# Designing a minibinder against ribosomal protein uL10

The starting design is a 90-residue minibinder with three helices, modelled against large ribosomal subunit protein uL10 from Synechococcus sp. All structures and binding outcomes here are computed, not measured.

Target sequence: MGKQPLAKKAEIVDKVRSLLQASQMVLVIDYKGLTVAEMDQLRAELRKSDSVCMVVKNTLMRRAIADQKAWAGIIPFLAGPTAFILIRGDISAALKAYQDFAKQTKKTEFRGAGIEGLSLTLEQAKAIAELPPKEVLMAQVAGSLKSVATGLAVGLNAVPTQVARGIHEIPASLGRAIRAIADKEAA

Starting design: MSEVEKKKIKMQDELFKFFKKEMKKYNFSEKQKEEATAFFFSLLAAFVNAVFEEWEKTENDEEAVKKYIEKLSKTVKEVIKLYLKELANE

Computed backbone of the complex, before any changes:
């Protein structure tokens, strides 16, 4: 048997999966050197914006996200002593709370963030935080993708039909549309 | 972290910097800047997914995927330029 009973590990993984479903973005931080009191302070500040800070073994986090493409972006950051900030509410408020805490304590470093399969730097996470709340972001993203498909088809009206058809399948097929454009330029 | 993951993350950052540079060519309203930023991150998610699909398709051929990342990034830059031009004409 492992260090914990299999039922206990499965329970932890299920809890993490449930919390991730409610999350818009996950921050991965190095918490080496933080005291229990400092961790409790961070948790209290994050609670103000409906965010959860938790310590989970990297192997259990890997299990929790194994079949979730939306969170695959945090995989590169799962090394060493990690903690996770699961942002349910305002992303900007949560990022500011962490950055202020990190500046004050000087005992923790941002490793990366995950959202929609992306592995983000701090600067990139801040750029997303400047967007409207997640519900508005999802509507804006969907509208932007439709506009891009229409605009690319219009701007590429001399492009062969197979390329134009590939472009309009955004986002699931954006790689196919991009490949079609690249092949055309190389010709 | 694998060499493919390192190259992917490095290219994501290069694409972000390219996007910000291209944005400066236009006099966008705050609403247009938000829309463009949301588009850019959607495009970046599609780029990451395309790299993942190529990784699976080539059965983890690191050199092939690294070359694919370079080629795909050039096309992503062209898509960014076309999108911003279209947005500016609205």

Helix 1 lies along target Pro76, Ser119 and Glu123. Helix 2 covers target Leu118, Ile128 and Leu131, while helix 3 reaches target Val148 and Leu152. Each mutant is made from, and compared with, the best binder so far, called the template.

## Lys10→Glu and Tyr68→Phe

Neither Lys10 (helix 1) nor Tyr68 (helix 3) holds a steady target contact. Predicted affinity is essentially unchanged, and the template stays. Although the pose shifts, both replacements remain off the interface.

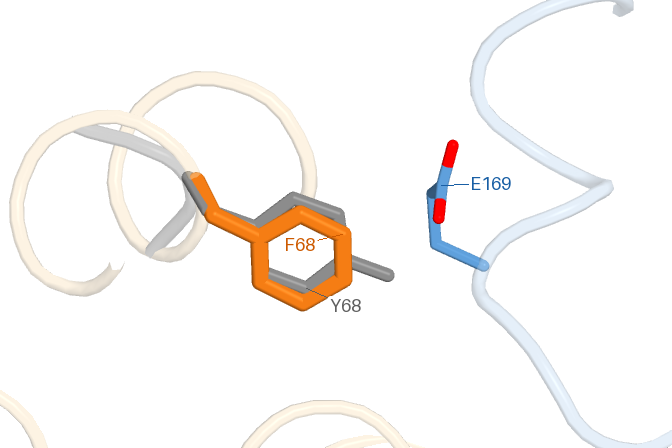
Tyr68→Phe with target Glu169, the old binder overlaid on the new pose; in close-ups, old side chains are gray, new ones orange and target residues blue. Dashes in these pictures mark polar contacts in a single prediction; a bond that most other predictions lack is treated as absent in the text.

## Phe41→Val and Tyr68→Trp

Phe41, in helix 2, rests against target Gln124, Ala127 and Ile128; Tyr68 has no regular partner. The calculation disfavors this mutant and cannot place it reliably. Valine may be too short to replace the ring, though tryptophan could also contribute.

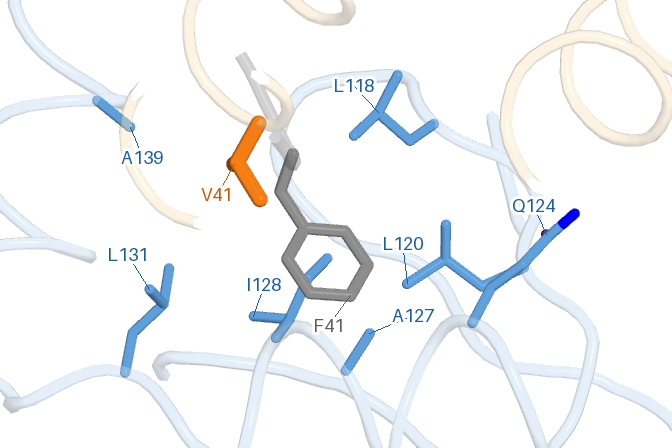
Phe41→Val with target Leu118, Gln124, Ala127 and Ile128.

## Phe16→Leu, Glu35→Lys, Phe41→Leu and Leu82→His

Phe16 (helix 1) and Phe41 share target Gln124 and Ala127. Glu35 (helix 2) grazes target Ser144, and Leu82 (helix 3) meets target Leu152. The result is a predicted loss, with an uncertain pose. Removing two rings from one patch is a plausible cause, but the four effects cannot be separated.

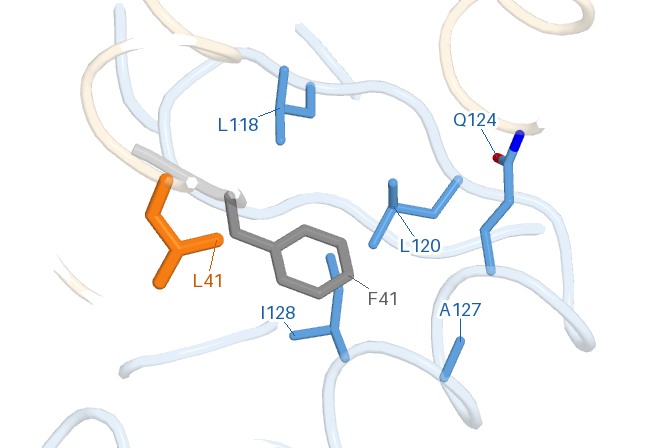
Phe41→Leu with target Leu118, Gln124, Ala127 and Ile128.

## Lys8→Arg and Glu34→His

Lys8, in helix 1, has no lasting contact, while Glu34, in helix 2, leans on target Pro132. Predicted affinity increases, making this the template. In a shifted pose, Arg8 brushes target Pro76 and Ser119, His34 lies against target Leu131, and binder Tyr83 hydrogen-bonds to target Ser144. Histidine may suit this nonpolar loop better than a carboxylate does.

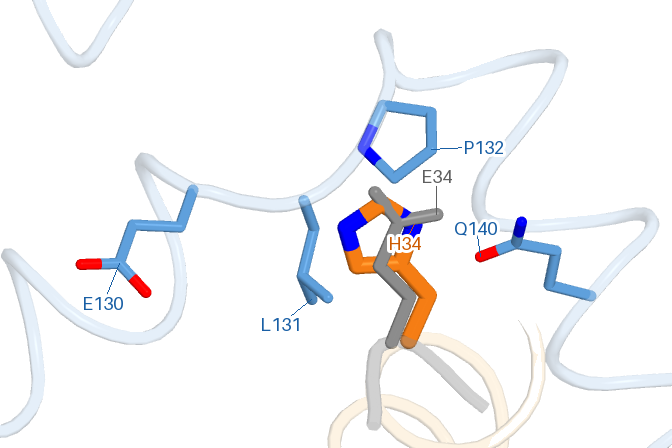
Glu34→His with target Glu130, Leu131 and Pro132.

## Ser42→Ala and Val79→Ile

Ser42, in helix 2, only skims target Val141; Val79, in helix 3, has no steady contact. The pair is predicted to strengthen binding and is carried forward. Ala42 settles against target Val141, while Ile79 gains no partner. Alanine favors helices and avoids burying a hydroxyl, either of which could help.

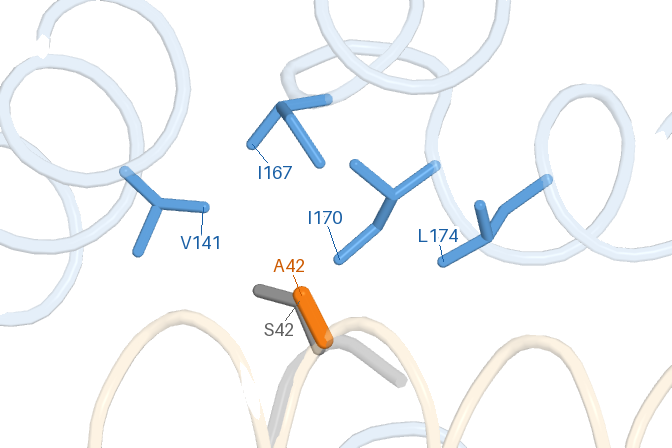
Ser42→Ala with target Val141, Ile167, Ile170 and Leu174.

## Glu5→Met, Ala38→Asp, Ala45→Leu and Ala50→Leu

Glu5, in helix 1, grazes target Pro76. In helix 2, Ala38 contacts target Leu137 and Val141, Ala45 contacts target Leu118, and Ala50 is free. A large predicted loss follows, and no dependable pose emerges. Asp38 is one suspect, since burying charge among hydrophobic residues is costly.

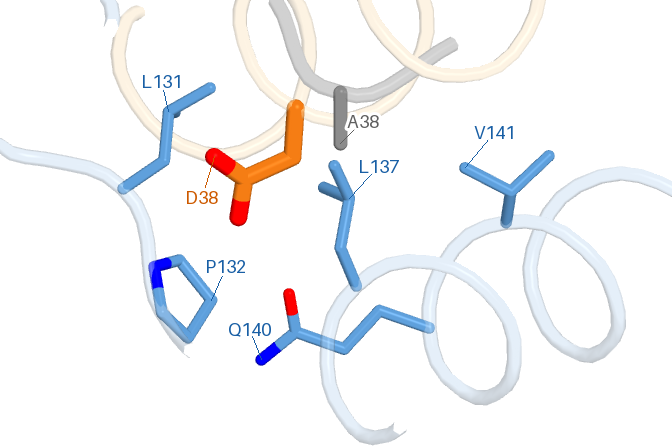
Ala38→Asp with target Leu131, Leu137 and Val141.

## Ala42→Trp, Ala45→Tyr and Ala46→Phe

These helix 2 alanines touch target Val141, Leu118 and Leu174, respectively. The mutant is expected to be a much weaker binder. Trp42 reaches target Ile167 and Ile170, Tyr45 meets target Glu116, and Phe46 meets target Val163, Gly166 and Ile167. The pose moves, and binder Asp13 loses its hydrogen bond to target Gln124. Despite their new contacts, three large rings probably crowd the helix out of position.

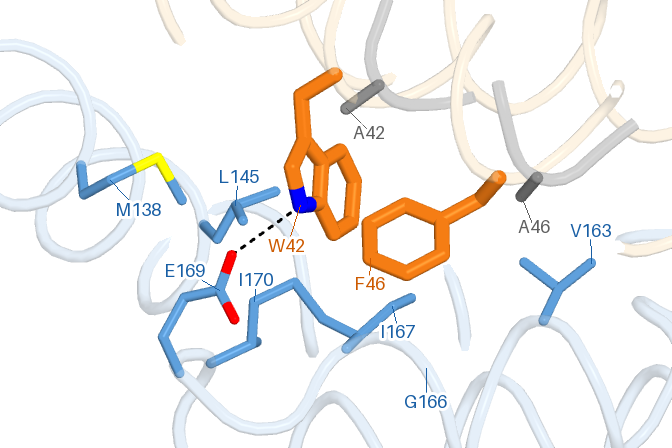
Ala42→Trp and Ala46→Phe with target Val163, Ile167 and Ile170.

## Asp13→Tyr and Leu72→Gln

Asp13, in helix 1, hydrogen-bonds to target Gln124; Leu72, in helix 3, has no consistent contact. Predicted affinity decreases. Tyr13 merely brushes target Thr121, Glu123 and Gln124, and Gln72 grazes target Leu152. The shifted pose adds polar contacts elsewhere, but these apparently cannot offset losing the Asp13 bond, the hydrophobic leucine, or both.

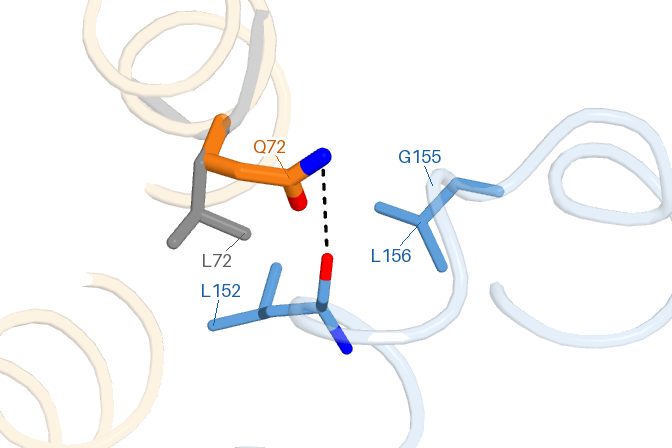
Leu72→Gln with target Leu152, Gly155 and Leu156, the old binder overlaid on the new pose.

## Tyr68→Phe, Leu72→Phe and Leu82→Glu

Of these helix 3 residues, only Leu82 engages the target, at Leu152. The calculation favors this mutant, which becomes the template. As the pose adjusts, Phe72 reaches target Ala149 and Ala153. Glu82 lies against target Ala177 and Ile181 and forms a salt bridge with target Lys184. Phe68 still has no partner, so positions 72 and 82 seem the likelier contributors.

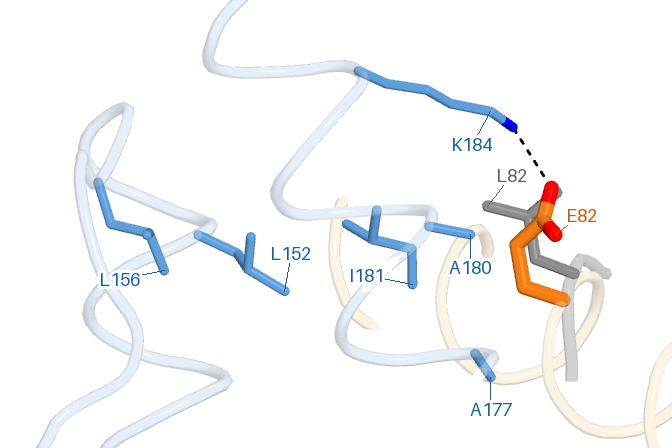
Leu82→Glu with target Ala177, Ile181 and Lys184.

## Arg8→Phe and Leu44→Phe

Arg8 now hydrogen-bonds to target Ser119, and Leu44, in helix 2, rests on target Leu118. Predicted affinity falls sharply, and the binder's placement becomes uncertain. Phenylalanine cannot replace arginine's hydrogen bond, and it may be too bulky at position 44.

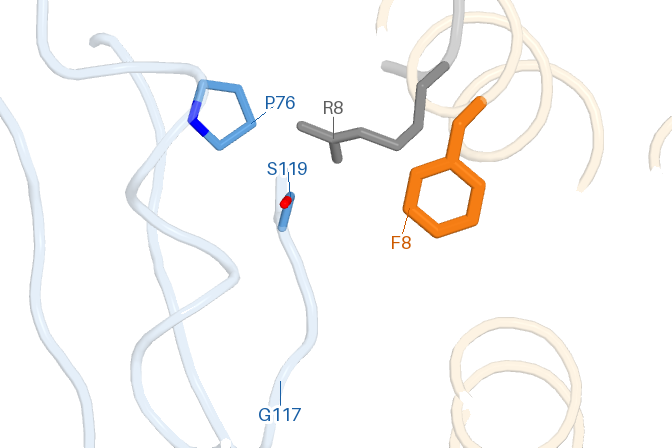
Arg8→Phe with target Pro76, Gly117 and Ser119.

## Gln12→Glu, Ala45→Ile, Glu82→Leu and Glu90→Gln

Gln12, in helix 1, hydrogen-bonds to the backbone of target Ser119, and Ala45 touches target Leu118. Glu82 and the terminal Glu90 form salt bridges with target Lys184 and Arg176, respectively. Together the mutations give a predicted gain and a new template.

The pose shifts and both bridges disappear, but Glu12 keeps the backbone bond and Ile45 spans target Glu116, Leu118 and Gly143. Binder Asn49 gains a hydrogen bond to the backbone of target Gly143. Closer packing around helix 2 may outweigh the lost bridges. Size alone cannot explain position 45, since leucine and tyrosine appeared there in disfavored mutants; shape or the accompanying mutations presumably matter.

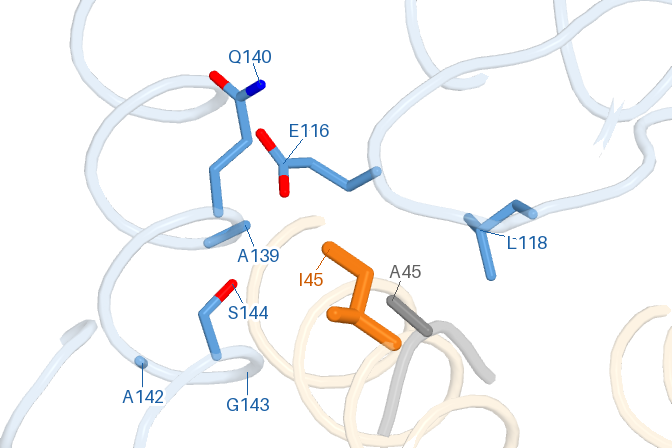
Ala45→Ile with target Glu116, Leu118 and Gly143.

## Ile9→Met, Glu12→Gln and Met23→Leu

In helix 1, Ile9 contacts target Pro76 and Ser119, Glu12 bonds to the latter's backbone, and Met23 is off the interface. This combination is predicted to weaken binding. Yet Met9 adds target Phe77 and Gln12 retains the hydrogen bond, so the contacts offer no clear explanation.

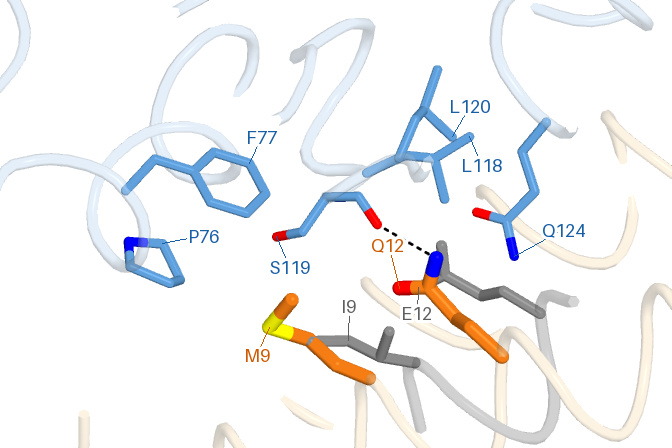
Ile9→Met and Glu12→Gln with target Pro76, Phe77 and Ser119.

## His34→Ser, Ala46→Pro, Phe72→Ala and Leu82→Ala

His34 covers target Leu131 and Pro132, Ala46 meets target Gly143 and Val148, and Phe72 touches target Leu152; Leu82 is now free. The mutant is disfavored by the calculation and adopts a different pose. Ser34 and Ala82 make only glancing contacts, Ala72 loses touch, and Pro46 moves to target Leu174. Proline may distort helix 2, while the smaller side chains give up packing surface.

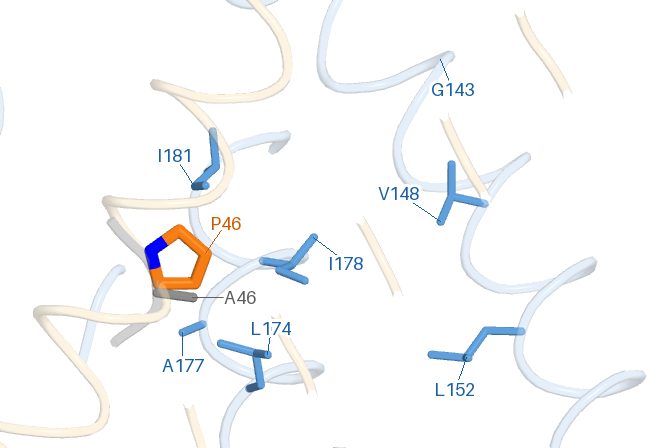
Ala46→Pro with target Gly143, Val148 and Leu174.

## Ile9→Met and Glu12→Gln

The two residues flanking target Ser119 change again, this time with Met23 retained. The predicted loss is large. Met9 again reaches target Phe77 and Gln12 adds a hydrogen bond to target Gln124, but the pose shifts and binder Ala46 leaves target Val148. Extra contacts do not guarantee a predicted gain, and they do not explain why this pair fares worse without Met23→Leu.

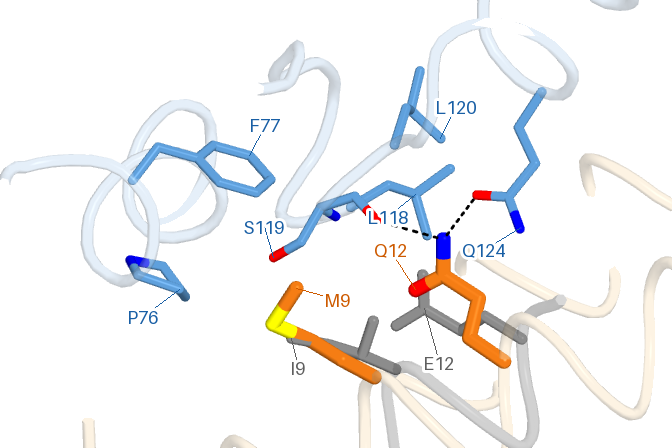
Ile9→Met and Glu12→Gln with target Phe77, Ser119 and Gln124.

## Glu12→His and Glu53→Asp

Glu12 holds the backbone of target Ser119, while Glu53, in helix 2, skims target Lys146 and Ala149. The calculation strongly disfavors this pair. His12 lies against target Leu118 without the hydrogen bond, and Asp53 grazes target Lys69. Losing the backbone anchor is a likely cause, though not an isolated one.

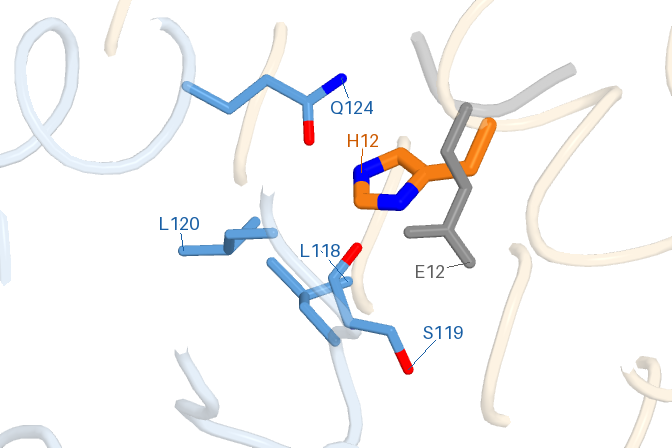
Glu12→His with target Leu118, Ser119 and Gln124.

## What uL10 asks of a binder

The best design is the template formed by Gln12→Glu, Ala45→Ile, Glu82→Leu and Glu90→Gln. It is confidently modelled and expected to be a much stronger binder than the starting design.

Final design: MSEVEKKRIKMEDELFKFFKKEMKKYNFSEKQKHEATAFFFALLIAFVNAVFEEWEKTENDEEAVKKFIEKFSKTVKEIIKLYLKELANQ

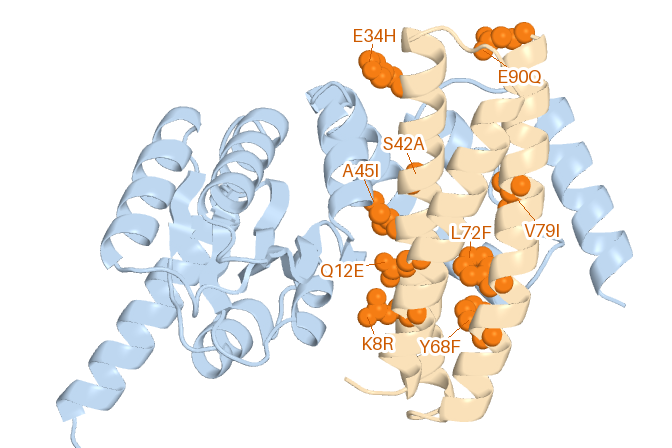
The final complex, with the target pale blue, the binder pale orange and side chains that differ from the start as orange spheres.

On helix 1, the predictions favor hydrogen-bonding side chains: Arg8 and Glu12 for target Ser119, and Asp13 for target Gln124, with Ile9 against target Pro76. Aromatic Phe16 and Phe41 cover target Gln124 and Ala127.

On helix 2, they favor aliphatic Leu44, Ile45 and Val48 around target Leu118, and small residues at 38, 42 and 46. His34 covers target Leu131 and Pro132, and Asn49 bonds to the backbone of target Gly143. Helix 3 supplies hydrophobic Phe68, Phe72 and Ile79 for target Ala153, Leu152 and Val159, respectively; the terminal salt bridges appear dispensable.

Because mutations came in groups, the warnings are inferences. The predictions argue against shrinking the interface rings, giving up helix 1's hydrogen bonds, pairing Met9 with Gln12, or putting charge, proline or bulky aromatics at helix 2's small contact positions.